Researcher: An arginine, surrounded by other positive side chains, sits in the middle of a mostly helical patch on our target, a MarR family transcriptional regulator from Actinomycetes. The binder is a nanobody.

Target sequence: MRIARLVRADSSAEIAPHLYSVLTQLEHQPRTATQLADRDRVSGPAMTRTINALQRLDYVSRSADPDDGRHVIVSLTPEGAKTLRRVKRNRDAWMASRLEKLSDQELTVLAEAARILHKIQEE

Starting binder: QVKLQQSGGGLVQPGGSLRLSCAASESNFSIDDLGWYRQAPGNQRELVATIDSDGNAYYADSVKGRFTISRDNAKNTVYLQMNNLEPGDTAVYYCNLEDFTTPSDYKEYWGQGTQVTVSS

Here is the predicted structure of the unmutated complex.
């Protein structure tokens, strides 16, 4: 948690984490507001506020679900997709600049730590 | 330095089709992100379609189902197929390339623009 917090604070990312989480879920497919809320483990009203904020930024759009008109489908706009790609590349560049300063031994230890953390998250 | 050369465009009747092309020089096209913008007189430039290096395409609501963006990495060319054109599609269209090789200082390159006019 602390390392993830430091990375977000030191990167040139311009998007709050809860907005970013929704954009990443939409990167490859549209989703309903309910699906987004479930995946982020937040309430429906909280997700609605997040989607409203993203829509005001022109990063997402809403449409009616053709299979069930009561459901709202959320999709990335071109501006949202462009912004998401820029944020991801900025975080990668920030991380790469930090890693260049590490010794080979430190990089090996960090790689092992990352594998362990990834394993924990999968379970 | 990347140079973008556009072709296509012109005058078409409502319901007609046009295909825009944009060829890049001196680019690693396979990793770049590409887009098409348009600007009508008196309006701000609008992003209407973008395609990433994996081929995922995104469209503005106003053109969904009518426009298709595609890329040919072997030819360093991005295309915009515009079908069922409407008078509201009248604008100068610009292709765009995003270069992400410089950390925290992304650069954008622009084509020279091509006029599309939809008029009866």

How do they meet?

Modeller: The structures and the changes in binding all come from computation, not measurement. Numbering runs sequentially along each chain, with no antibody scheme. That arginine is the target's R85, neighboured by K82, R86 and R89. The binder's D33 forms salt bridges with R85 and R89, its E108 pairs with K82, and its Y58 lies against the target's E27, L76, P78 and A81.

Researcher: If the binder carried D52E, would its binding get stronger?

Modeller: No, it is predicted to weaken instead. D52, in CDR2, rests against the target's R85, whereas the glutamate mutant has no reliable docked position. The charge is unchanged, so the longer reach of the acid may be the problem.

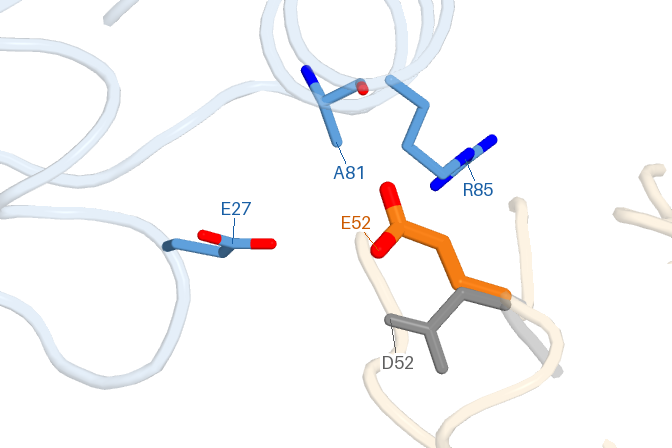
D52E overlaid on the earlier pose near E27, A81 and R85, with the old side chain gray, the new one orange and target residues blue. In every panel, a dashed line is a polar contact in that particular model; only those that persist from model to model count as bonds in the text.

Researcher: Which direction does binding move with S104G?

Modeller: Upward, in the prediction, making this the best design so far. S104, in CDR3, has no lasting contact, and glycine only grazes the target's A93. However, the binder's E108 gains a salt bridge to R86. Glycine's backbone freedom may help the loop settle.

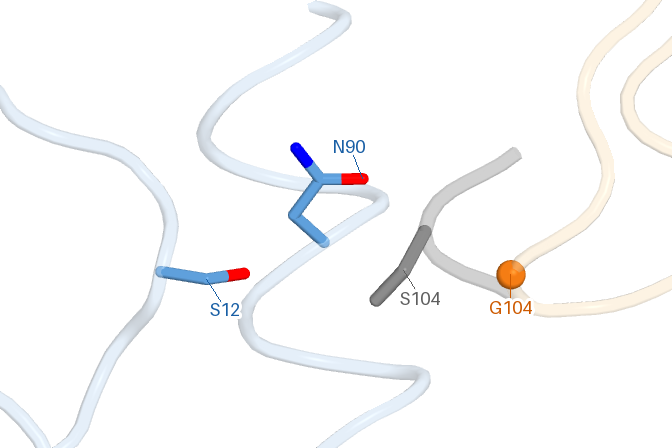
S104G, shown with the target's S12 and N90.

Researcher: What's the likely effect of D33N/Y58F?

Modeller: Likely a large loss in binding, with no dependable pose. In CDR1, asparagine removes the charge that pairs D33 with the target's R85. In CDR2, phenylalanine removes the hydroxyl of Y58, which hydrogen-bonds to the backbone of the target's E27. This mutant cannot separate the two effects.

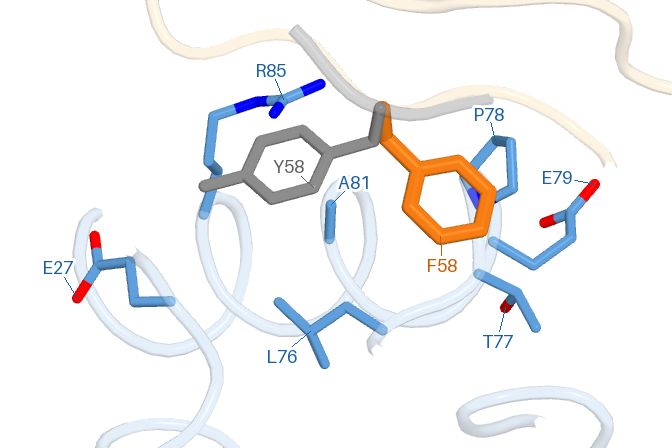
Y58F overlaid on the earlier pose, with the target's E27, L76, P78, A81 and R85 among the residues drawn.

Researcher: E98Y: keep or toss, binding-wise?

Modeller: Toss; predicted binding worsens sharply. E98, in CDR3, forms salt bridges with the target's K82 and R86, and with tyrosine the model cannot place the binder convincingly. A bulky neutral ring is probably a poor substitute for an acid between positive charges.

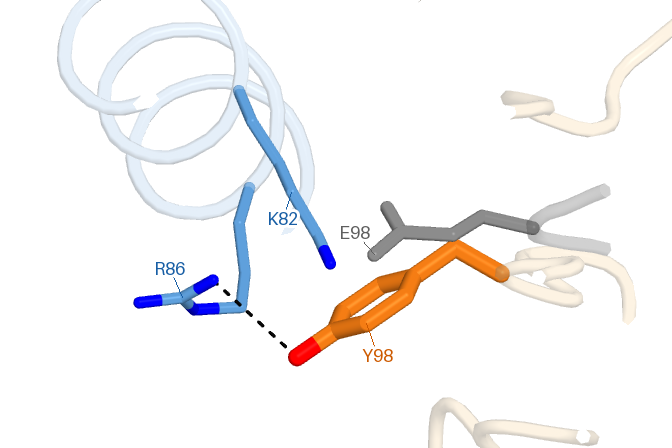
E98Y beside the target's K82 and R86.

Researcher: Can I order T50E/Y106Q without worrying about losing binding?

Modeller: No, binding likely drops a long way, and no trustworthy pose emerges. T50, in CDR2, touches the target's P78 and hydrogen-bonds to R85, while Y106, in CDR3, has no consistent contact. A longer, charged side chain may sit badly against the proline, but either substitution could be responsible.

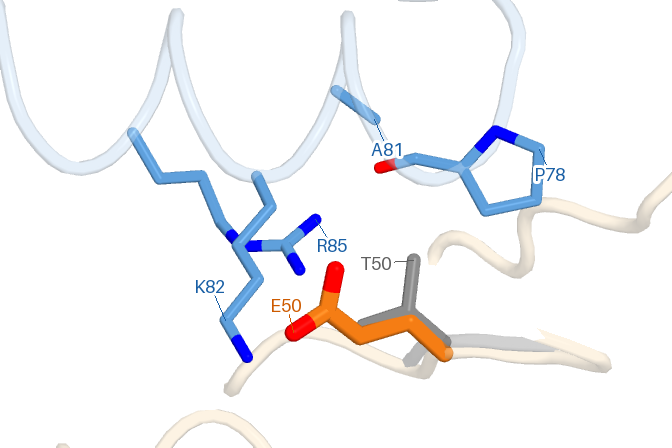
T50E overlaid on the earlier pose near the target's P78, A81, K82 and R85.

Researcher: Would Y58D make binding stronger?

Modeller: No, it is expected to be much weaker, with the placement uncertain. The tyrosine lies against the target's E27, L76 and A81 and reaches the E27 backbone. Aspartate is probably too short to cover that surface, and it would bring negative charge near a glutamate.

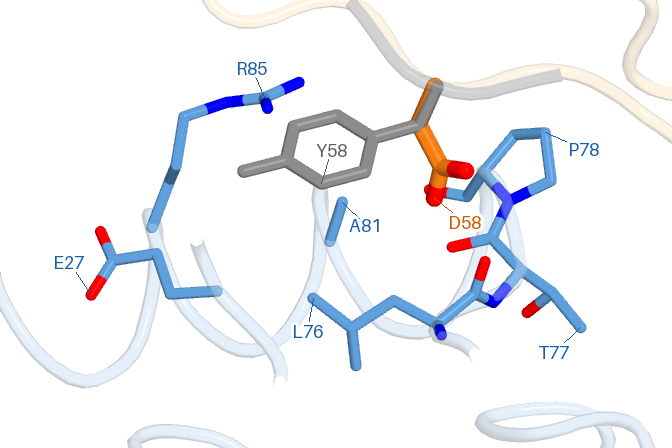
Y58D overlaid on the earlier pose, with target residues including E27, L76, P78 and A81.

Researcher: Which way does binding go with T50E/D52Y?

Modeller: Steeply downward, by prediction, and no clear pose remains. Both original residues contact the target's R85, and T50 also meets P78. T50E now appears in two poor mutants, which makes it suspect, though it has a partner in each.

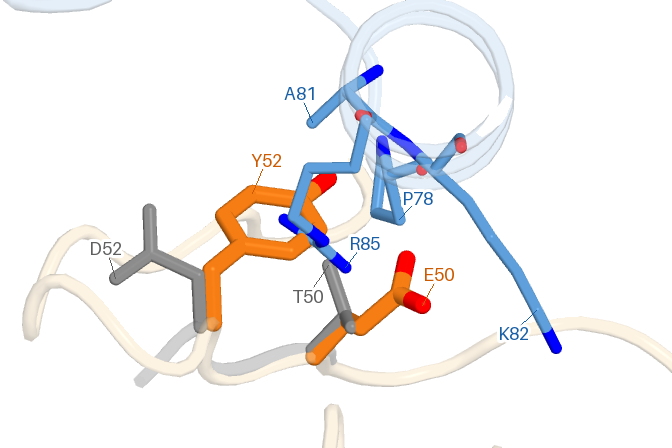
T50E/D52Y overlaid on the earlier pose near the target's P78, A81, K82 and R85.

Researcher: What should I expect from P103D?

Modeller: Likely no real change in binding. The CDR3 proline rests on the target's A93, and aspartate merely brushes it. That contact at the edge of the site seems to contribute little. We stay with the S104G design.

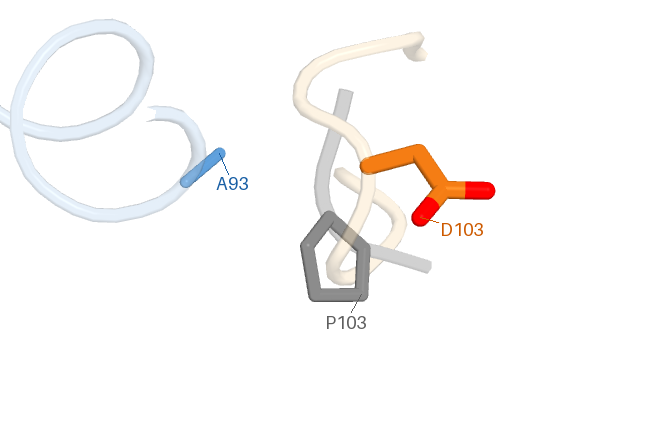
P103D near the target's A93, with the old binder overlaid on the new pose.

Researcher: Is T50Y/S53D one to keep or toss?

Modeller: Toss; computed binding worsens. In CDR2, S53 only skims the target's R89, whereas aspartate forms salt bridges with R85 and R89. But tyrosine gives up the threonine's P78 contact and R85 hydrogen bond to lie against K82 and R85, and the binder's E108 loses its bridge to R86. The new charge pairs apparently do not offset the rearrangement, though neither substitution can be judged alone.

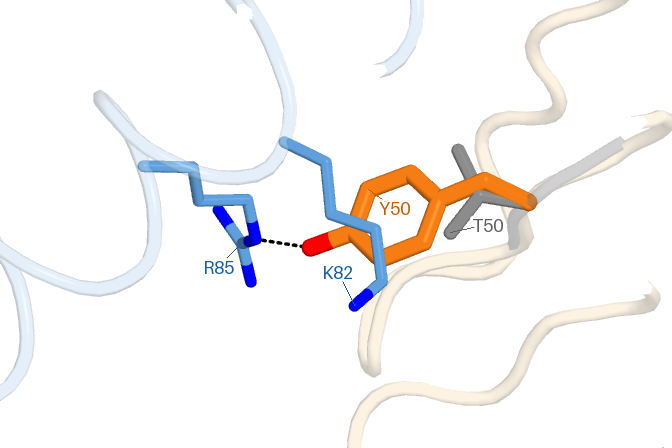
T50Y near the target's K82 and R85, with the old binder overlaid on the new pose.

Researcher: Is D52F safe to order?

Modeller: Yes, binding should improve, and this becomes the best design so far. Aspartate touches only the target's R85, while phenylalanine spreads across A81, K82 and R85. Lysine and arginine have long hydrocarbon stems beneath their charged tips, and these, with the alanine, plausibly make a nonpolar bed for the ring.

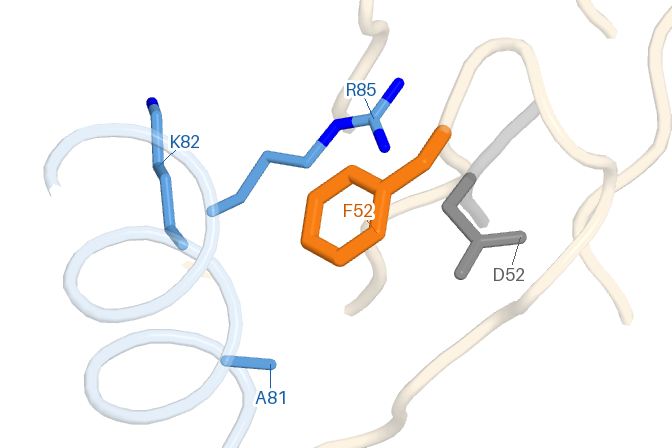
D52F beside the target's A81, K82 and R85.

Researcher: If that design carried F52Y, would binding strengthen?

Modeller: No, it is predicted to weaken greatly. Tyrosine keeps R85 but loses A81 and K82. The binder's T50 also leaves P78, and its Y58 loses L76 and the hydrogen bond to E27, although framework residue Y37 gains contact and a hydrogen bond with the target's E79. The added hydroxyl seems not to fit, shifting the neighbouring interface.

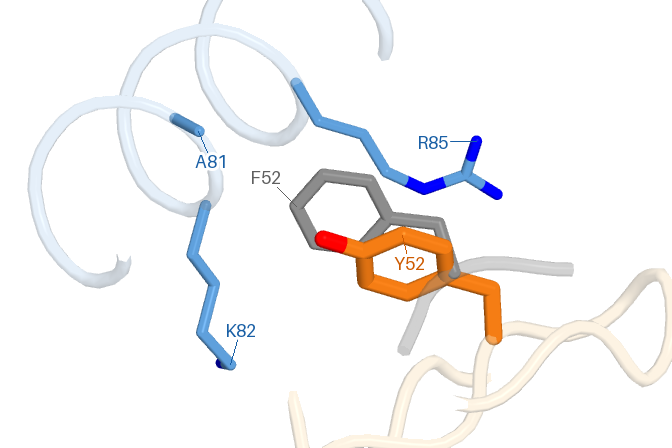
F52Y beside the target's A81, K82 and R85.

Researcher: Where does binding move with E98D/T102G?

Modeller: Upward in the model, so this is now the best design so far. In this background E98 leans on the target's K82 and bridges to R86, while the shorter aspartate forms salt bridges with both. In CDR3, T102 has no stable contact and glycine just grazes the target's N90. The binder's framework A60 also comes to rest on P78. Either substitution could account for the gain.

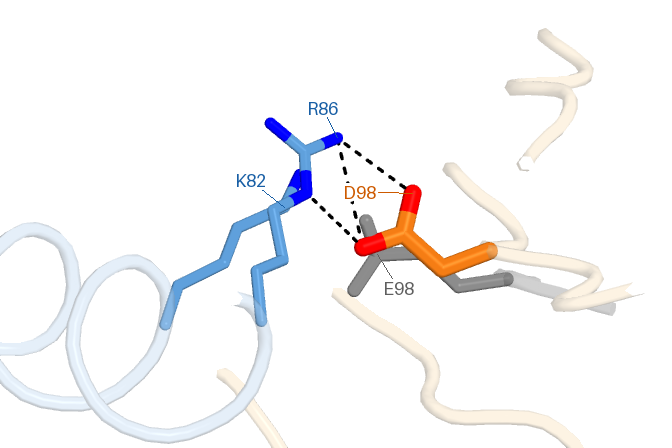
E98D beside the target's K82 and R86.

Researcher: What is Y106F likely to do?

Modeller: Probably little to binding. Y106 now lies against the target's R86, and phenylalanine keeps that contact while adding N90. The hydroxyl appears dispensable here, but with no clear benefit from removing it, tyrosine stays.

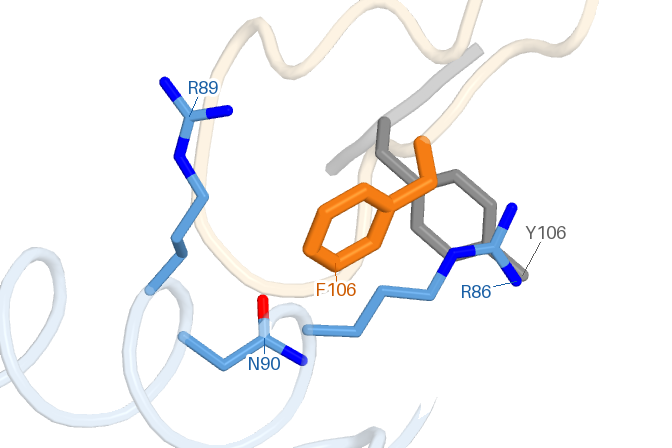
Y106F near the target's R86, R89 and N90.

Researcher: D33N by itself: keep or toss?

Modeller: Toss; modelled binding falls heavily, and no credible pose is left. D33 lies against the target's R85 and forms salt bridges with it and R89. Asparagine is almost the same size, so the missing charge is the likely cause. This substitution could explain the D33N/Y58F result alone, leaving the effect of Y58F unknown.

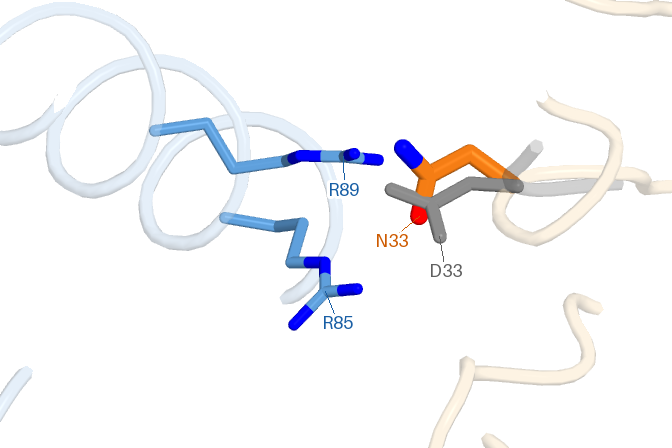
D33N overlaid on the earlier pose near the target's R85 and R89.

Researcher: Can I order D98E without losing binding?

Modeller: Yes, binding should hold steady. Glutamate keeps the salt bridge to the target's R86 and leans on K82 without pairing with it. Either acid seems to serve, which suggests that T102G supplies much of the gain in E98D/T102G. We retain D98.

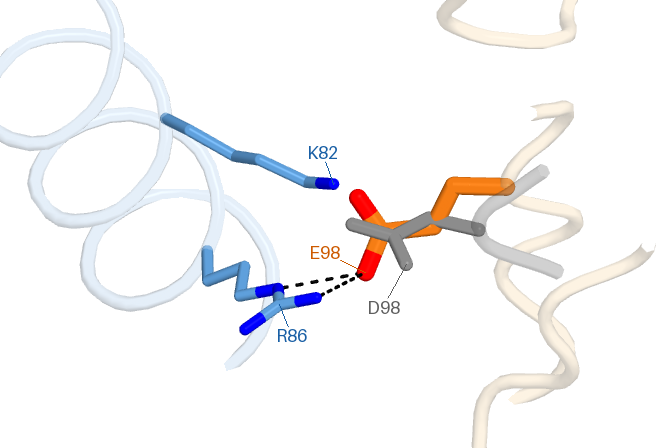
D98E beside the target's K82 and R86.

Researcher: Which design comes out best overall?

Modeller: The one carrying D52F/E98D/T102G/S104G. It is predicted to bind far better than the start, with moderate confidence in its interface.

Final binder: QVKLQQSGGGLVQPGGSLRLSCAASESNFSIDDLGWYRQAPGNQRELVATIFSDGNAYYADSVKGRFTISRDNAKNTVYLQMNNLEPGDTAVYYCNLDDFTGPGDYKEYWGQGTQVTVSS

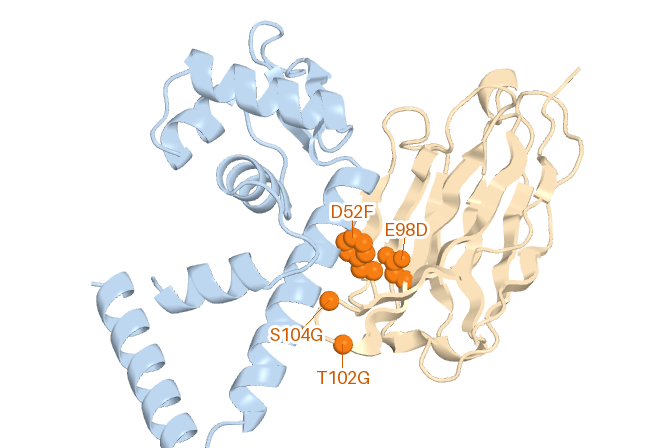
The final complex, with the target pale blue, the binder pale orange and side chains that differ from the start as orange spheres.

Researcher: So what does this target want from a binder?

Modeller: The predictions favor acids facing its positive side chains: aspartate at binder position 33 for R85 and R89, and aspartate or glutamate at 98 for K82 and R86, supported by E108. They favor phenylalanine at 52, across A81, K82 and R85, and keeping tyrosine at 58, by L76, P78 and the E27 backbone. Glycine suits 104 and probably 102, perhaps by loosening CDR3, while 103 and 106 tolerate the changes tried.

They argue against neutralizing 33, a tyrosine at 98, glutamate or tyrosine at 52, and aspartate at 58. Larger residues at 50 look risky too, though they appear only in paired substitutions. Even on this positive surface, negative charge is favored only in particular places.